Edits to a helical minibinder against a bacterial DUF4258 domain-containing protein

The starting design, a 67-residue minibinder, lay with two helices against a largely helical face of a bacterial DUF4258 domain-containing protein. All structures and binding effects here were model predictions, and experiments might show otherwise.

Target sequence: MRVLSEVVITNPRGWAVDTYVIIFLLELKKAVASKQFAVIPREKNNAFLARCGMTPAEREELVAGLTSHDYMSGPEYDRDYPKEQDIWKFKKRFGRREIYIKLKLVTKGNGYYAKCLSFHD

Starting design: SDAARDRERRRIRRRLRISIRLAARLQEFLEEAAEDGSTQSDEDIEQVRRLLAAHRRVIARLLRELA

Predicted structure:
Amino acid sequence: MRVLSEVVITNPRGWAVDTYVIIFLLELKKAVASKQFAVIPREKNNAFLARCGMTPAEREELVAGLTSHDYMSGPEYDRDYPKEQDIWKFKKRFGRREIYIKLKLVTKGNGYYAKCLSFHD
Amino acid sequence: SDAARDRERRRIRRRLRISIRLAARLQEFLEEAAEDGSTQSDEDIEQVRRLLAAHRRVIARLLRELA
């Protein structure tokens, strides 16, 4: 049983949301630092990097640097992959662009593997 | 009424369970960071300490309300 998912189910009014977001972001940063991070190779994700001239390394640093101020919504059930962990959504301003970021922490051993499902405007 | 009191006590117990679980998770983070601290900034650790203290205060208050 995942603590993050269970607590969201039991706390629909979100009074502890700041704590859940901060825990998620700390685990995300840890996963990135330990090379347990990948962006799903969707055309929209790849095309965005090309349009804005962002390297994969810069994208990785931006993701690891997300804060609770960037939080948009989640956790939300993943209807496409119902046996996987929930989706967390962030929005980050980058110059004149708004980047929509969808992330998931997948259980892997005693830690997490971070999947970035979306990274684009 | 008795029903309203019961609903309020169930609400308090639910919030208590949540804060206990979150405090435990935050404490685990601090313990892991102490063992493998090269990946954690001082700012992140301090933020976790503040959140843990806040939930401990909530736990203490809710326990008093149930007493």
């Amino acid at each position: 049983m995942r603590v993050l998912s269970e607590v969201v189910i039991t706390n629909p009014r979100g009074w502890a949301v700041d704590t859940y977001v901060i825990i998620f972001l700390l685990e995300l940063k840890k996963a990135v630092a330990s090379k347990q991070f990948a962006v799903i190779p969707r055309e929209k994700n790849n095309a965005f990097l090309a349009r804005c001239g962002m390297t994969p390394a810069e994208r990785e640093e931006l993701v690891a640097g997300l804060t609770s101020h960037d939080y948009m919504s989640g956790p939300e059930y993943d209807r496409d992959y119902p046996k996987e962990q929930d989706i967390w959504k962030f929005k980050k301003r980058f110059g004149r662009r708004e980047i929509y970021i969808k992330l998931k922490l997948v259980t892997k051993g005693n830690g997490y593997y971070a999947k970035c499902l979306s990274f684009h405007d | 009424s008795d029903a309203a009191r019961d609903r309020e006590r169930r609400r308090i117990r639910r919030r208590l369970r949540i804060s206990i679980r979150l405090a435990a998770r935050l404490q685990e983070f601090l313990e892991e960071a102490a063992e493998d601290g090269s990946t954690q900034s001082d700012e992140d650790i301090e933020q976790v300490r503040r959140l843990l203290a806040a939930h401990r205060r909530v736990i203490a208050r809710l326990l008093r309300e149930l007493a």

The binder's first helix ran along target Thr19, Tyr20, Ile23 and Leu26, while its second met target Trp15, Thr19 and Ile22. Both formed salt bridges with target lysines. Each step edited the best design so far, called the reference, and was compared with it.

Step 1. Ser19→Thr and His55→Arg were applied together. Binder Ser19 had grazed target Trp15, while His55 had packed against that ring and hydrogen-bonded to target Thr19. The pair was predicted to be strongly deleterious. The threonine still only grazed Trp15, and the arginine kept neither of the histidine's interactions, suggesting a poor fit for a long, charged side chain.

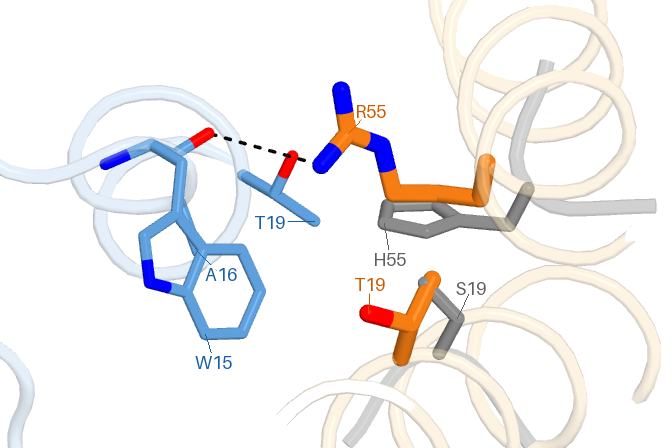
His55→Arg and Ser19→Thr near target Trp15, Ala16 and Thr19, with old side chains in gray, new ones in orange and target residues in blue. Here and below, any dashes link polar atoms that lie close in one sampled model; only those that persist from model to model count as bonds in the text.

Step 2. Arg25→His and Phe29→Met changed first-helix residues that had rested on target Ile23 and Leu26, respectively. The result was predicted to be neutral, and the reference was retained. His25 packed on target Val3 and Ile23, and Met29 on Ile23 and Leu26, so the pair apparently covered this nonpolar surface adequately.

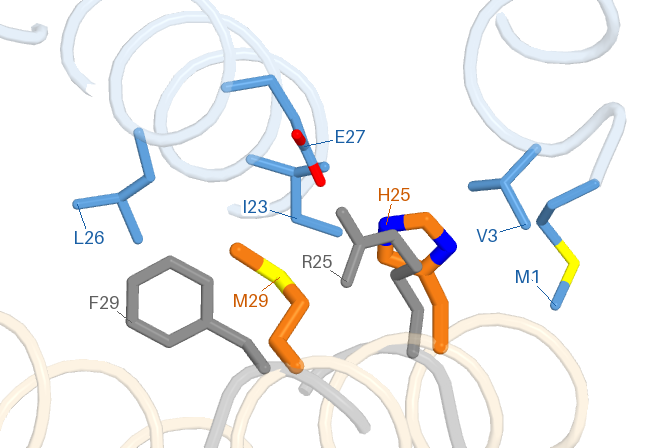
Arg25→His and Phe29→Met with target Met1, Val3, Ile23, Leu26 and Glu27.

Step 3. Arg25→Leu was combined with Leu26→Asn. Both original residues had touched target Ile23, and the leucine had also met target Thr19. The variant ranked far lower and could not be placed reliably on the target. Burying a polar amide against Ile23 may have been costly, although the two edits were not separated.

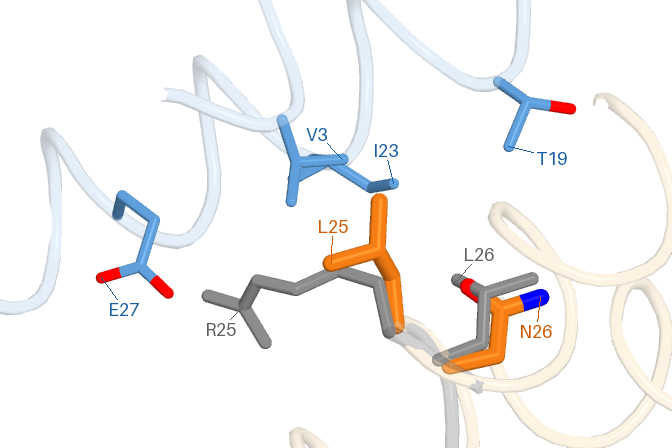
Arg25→Leu and Leu26→Asn, laid onto the earlier pose, with target Val3, Thr19, Ile23 and Glu27.

Step 4. Asp44→Glu and Ala54→Lys altered the second helix. Asp44 had packed on target Leu26 and paired with target Lys29, whereas Ala54 had made no lasting contact. The combination was computed to be favorable and became the reference. Glu44 kept the salt bridge, and Lys54 gained one with target Asp18 plus a hydrogen bond to the target's Trp15 backbone. The binder shifted, bringing Arg25 onto target Val3 and Phe29 onto target Ile23. The lysine's new bonds plausibly helped, though neither edit was tested alone.

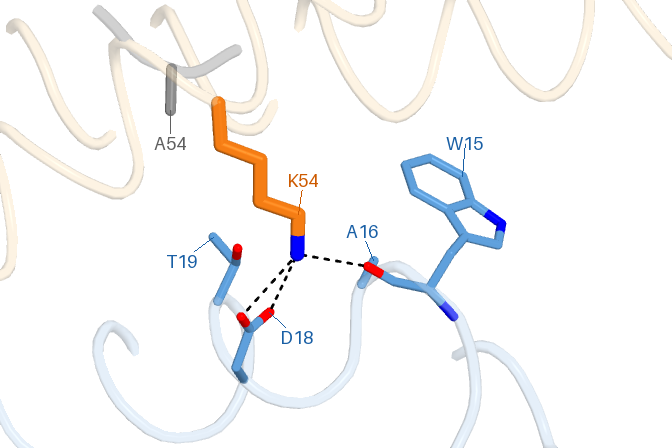
Ala54→Lys with target Trp15, Ala16, Asp18 and Thr19.

Step 5. Glu44→Pro and Gln47→Phe replaced the partner of target Lys29 and a glutamine that had packed on target Ile22 and hydrogen-bonded to target Ser68. Together they were computed to be highly unfavorable, and no dependable pose emerged. Neither new side chain could supply those polar interactions, and proline may also have disturbed the second helix.

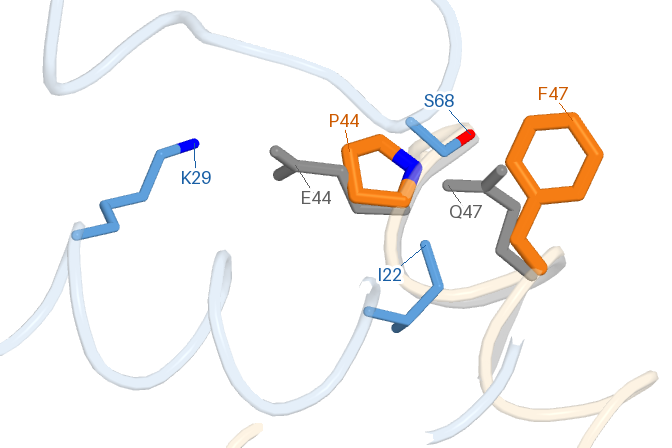
Gln47→Phe and Glu44→Pro, laid onto the earlier pose, with target Ile22, Lys29 and Ser68.

Step 6. Leu22→Asp and Phe29→Ser were introduced into the first helix. Leu22 had lain against target Thr19 and Tyr20, and Phe29 against target Ile23, Leu26 and Glu27. This design ranked much lower, with its position on the target uncertain. Small polar groups probably could not replace the lost hydrophobic surface.

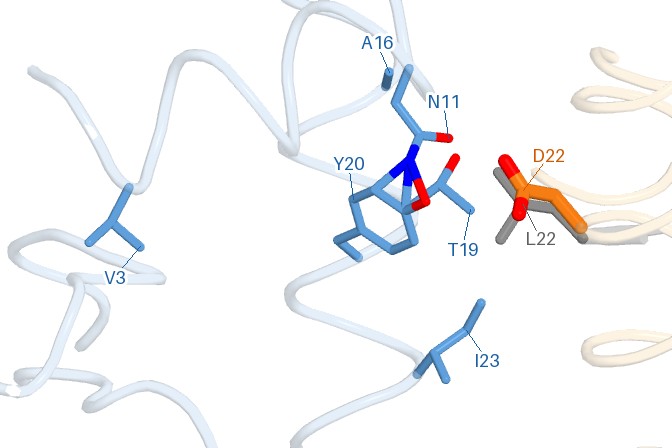
Leu22→Asp with target Val3, Asn11, Ala16, Thr19, Tyr20 and Ile23.

Step 7. Arg15→Gln changed a first-helix residue that had leaned on target Trp15. The edit was predicted to be neutral and was not carried forward. Glutamine packed on the same ring, suggesting that this contact did not require a positive charge.

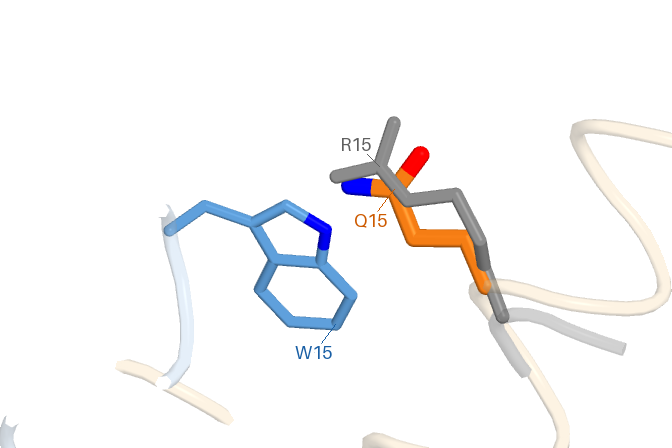
Arg15→Gln beside target Trp15.

Step 8. Arg25→Asp reversed the charge of a residue that had packed on target Val3 and Ile23 and paired with target Glu27, while lying near the like-charged target Lys30. The predicted effect was severely deleterious. Asp25 retained only Val3, and the binder shifted, losing both polar interactions of Lys54. Since histidine had been tolerated in step 2, a short, negative side chain near Glu27 was a likelier problem than the loss of arginine itself.

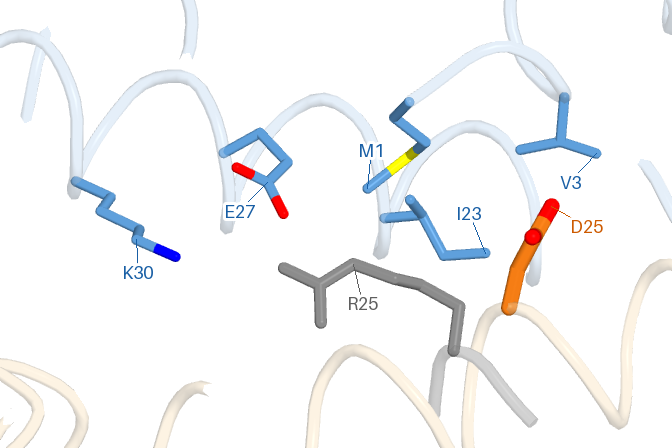
Arg25→Asp with target Met1, Val3, Ile23, Glu27 and Lys30.

Step 9. Lys54→Glu replaced the side chain that had bonded to target Asp18 and the Trp15 backbone. On its own, this edit ranked far lower. Glu54 merely brushed Trp15. A carboxylate cannot donate the hydrogen bond and would be expected to repel Asp18, which supported a role for the lysine in step 4.

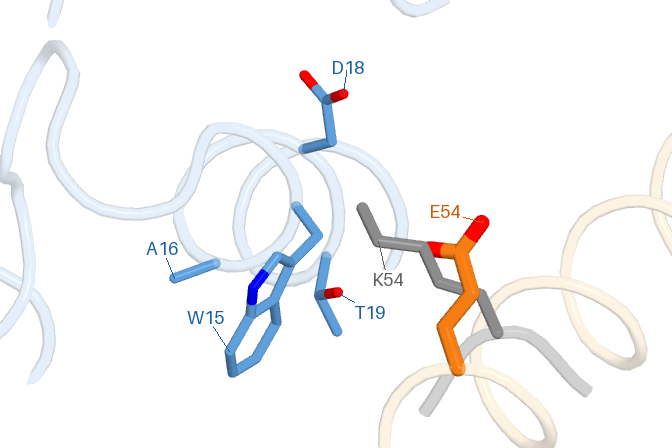
Lys54→Glu with target Trp15, Ala16, Asp18 and Thr19.

Step 10. Glu32→Ile, at a first-helix residue that had paired with target Lys30, was combined with Lys54→Glu, at the partner of target Asp18. The design was computed to be very unfavorable. Both salt bridges disappeared, and in a shifted pose Glu54 packed on target Trp15 while binder Glu28 took over Lys30. Because Lys54→Glu had been so costly alone, the isoleucine's effect remained unclear.

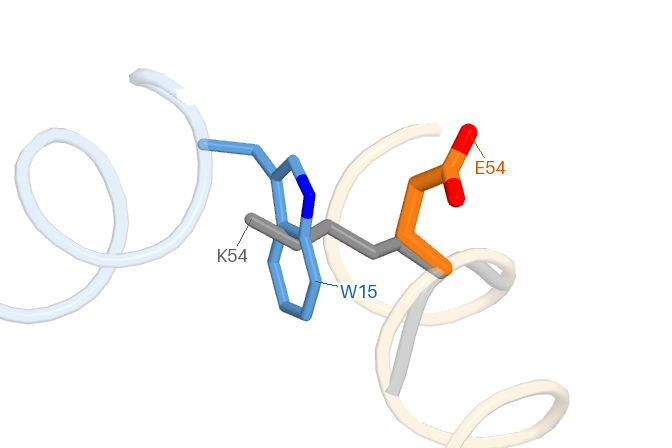
Lys54→Glu beside target Trp15, with the old binder laid onto the new pose.

Step 11. Ile18→Phe enlarged a first-helix residue that, in the reference, had packed on target Trp15. It ranked lower. Phe18 met target Thr10 instead, perhaps because the rigid ring did not fit the space beside the tryptophan.

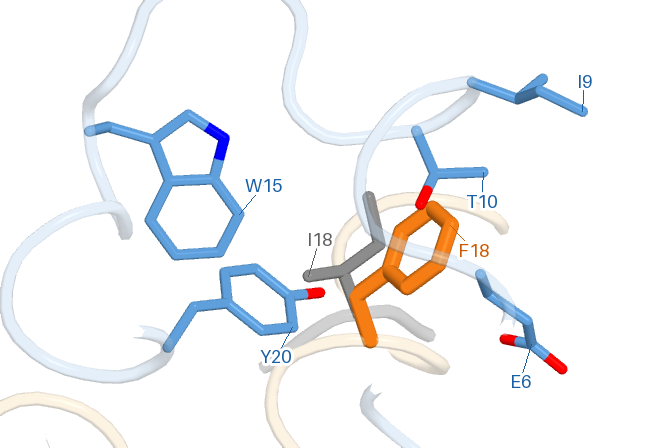
Ile18→Phe with target Glu6, Ile9, Thr10, Trp15 and Tyr20.

Step 12. His55→Phe exchanged the ring that had packed on target Trp15 and Thr19 and hydrogen-bonded to the latter. A strongly deleterious effect was predicted. Phe55 kept only the packing on Thr19, and binder Arg25, Leu26 and Lys54 also lost contacts. An aromatic ring without the histidine's polar nitrogens appeared insufficient.

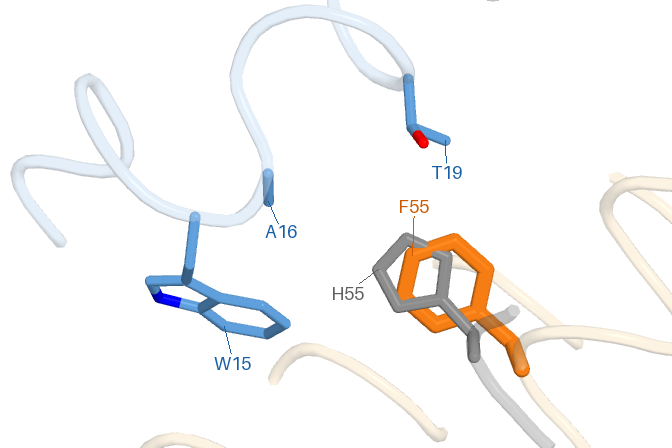
His55→Phe with target Trp15, Ala16 and Thr19.

Step 13. Leu22→Val was paired with Thr39→Phe in the binder's loop. The leucine had packed on target Thr19 and Tyr20, and the threonine had only skimmed target Lys29. The variant ranked far below the reference. Phe39 reached target Ala33 and made a backbone hydrogen bond to Lys29, but Val22 traded Thr19 for Ile23, and binder Arg25, Leu26 and Phe29 each lost packing. The shorter, branched valine may have unsettled the central interface.

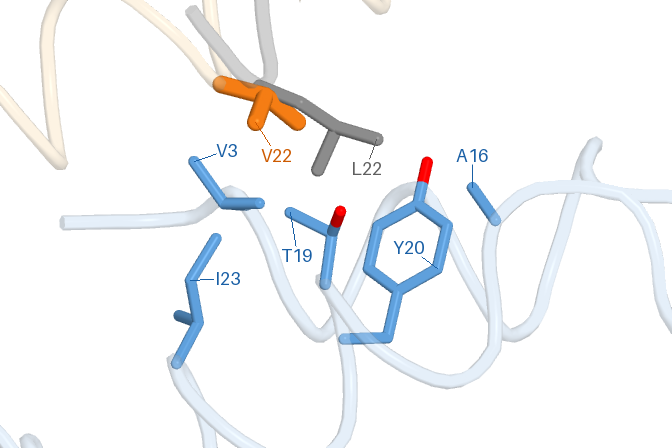
Leu22→Val with target Val3, Ala16, Thr19, Tyr20 and Ile23.

Step 14. Ser19→Pro and Phe29→Leu changed a residue at the fringe of target Trp15 and the ring covering target Ile23, Leu26 and Glu27. The pair was computed to be unfavorable. Pro19 packed on Trp15, but binder Arg15 lost that contact, and Leu29 only grazed the phenylalanine's former partners. Either looser packing or proline strain in the helix could have been responsible.

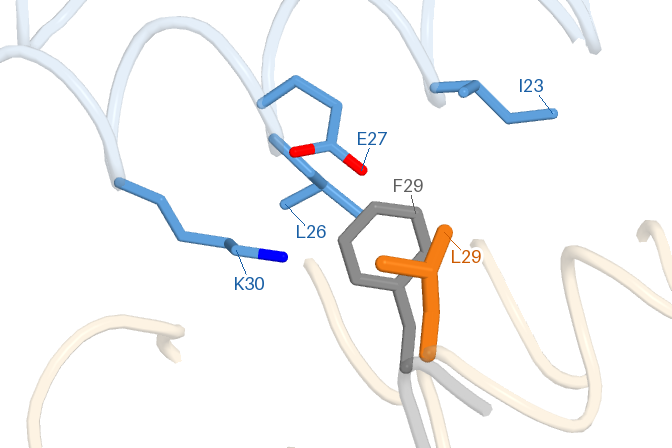
Phe29→Leu with target Ile23, Leu26, Glu27 and Lys30.

Step 15. Ser19→Thr, at the edge of target Trp15, accompanied Leu26→Ile, whose leucine had rested on target Thr19 and Ile23. These edits were predicted to be highly deleterious and left the binding pose unresolved. Both introduced β-branching, which helices tend to disfavor, but no reliable contacts were available to explain so large an effect.

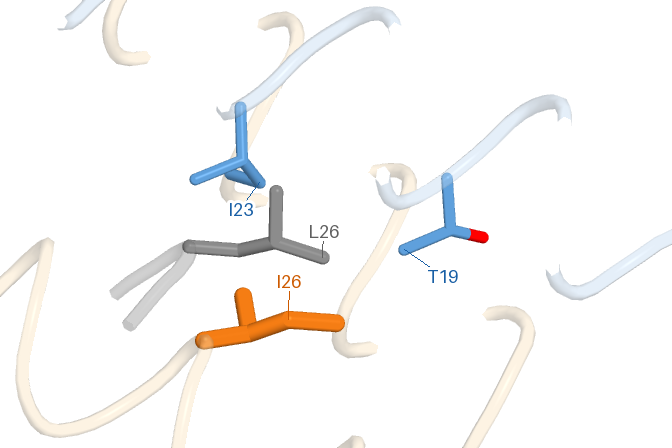
Leu26→Ile with target Thr19 and Ile23.

Step 16. Glu28→Asn and His55→Lys replaced a first-helix residue in light contact with target Met1 and the histidine against target Trp15 and Thr19. The design ranked much lower. Asn28 made no lasting contact, and Lys55 kept the packing and hydrogen bond at Thr19 but lost Trp15. Like arginine and phenylalanine, lysine failed to engage both partners firmly, suggesting that the hydrogen bond alone was not enough.

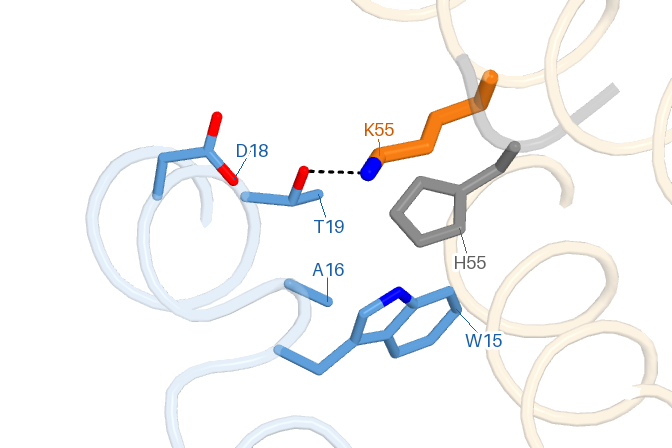
His55→Lys with target Trp15, Ala16, Asp18 and Thr19.

Step 17. Gln40→Phe changed a loop residue that had lightly touched target Leu26 and Lys29. The edit was predicted to be beneficial and was kept. Phe40 packed on target Leu26, Lys29 and Lys30, probably covering the leucine and the nonpolar stems of the lysines. Binder Glu44 also gained packing on Leu26 and Lys29, and Arg21 hydrogen-bonded to the target's Arg2 backbone.

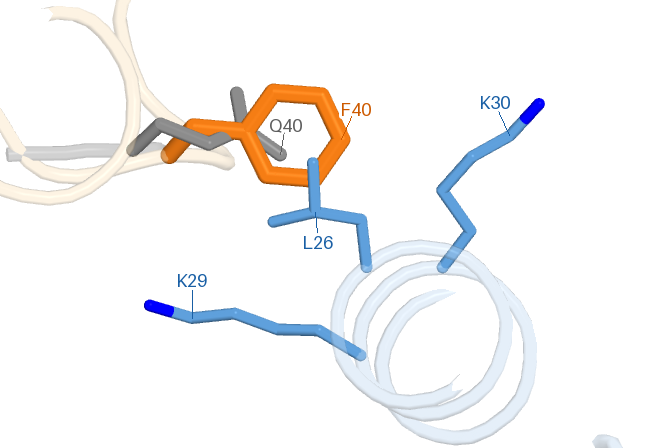
Gln40→Phe with target Leu26, Lys29 and Lys30.

The best design carried Gln40→Phe, Asp44→Glu and Ala54→Lys. It ranked far higher than the starting design, and its interface was predicted with confidence.

Final design: SDAARDRERRRIRRRLRISIRLAARLQEFLEEAAEDGSTFSDEEIEQVRRLLAKHRRVIARLLRELA

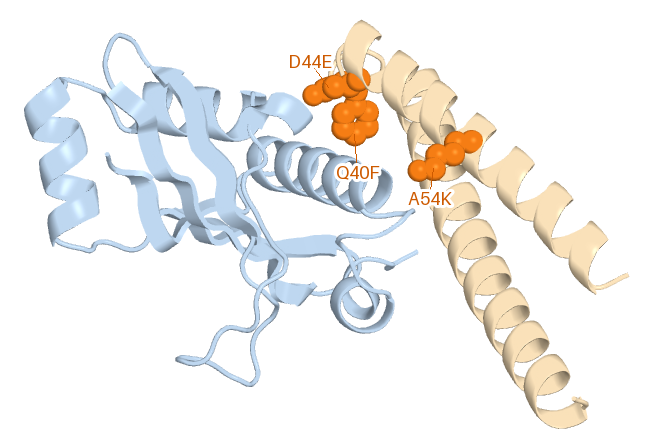
The final complex, with the target in pale blue, the binder in pale orange and side chains that differ from the start as orange spheres.

For this target, the predictions favored a hydrophobic center with matched polar groups around it. Binder Leu22, Leu26 and Phe29 covered the strip from target Thr19 and Tyr20 to Ile23 and Leu26, Leu51 met target Ile22, and Phe40 extended the cover toward target Lys29 and Lys30. Around target Trp15, the preferred binder residues were isoleucine at 18, histidine at 55 to engage target Thr19 as well, and lysine at 54 to reach target Asp18. Binder Glu32 and Glu44 paired with the target lysines, although their individual value was not established.

Glutamine at binder position 15 was tolerated, as was histidine at 25 together with methionine at 29. The predictions argued against acidic residues at 25 or 54 and phenylalanine at 18 or 55. On the less direct evidence of paired edits, they also disfavored long basic residues at 55, proline within the helices, and polar or β-branched replacements for the leucines at 22 and 26.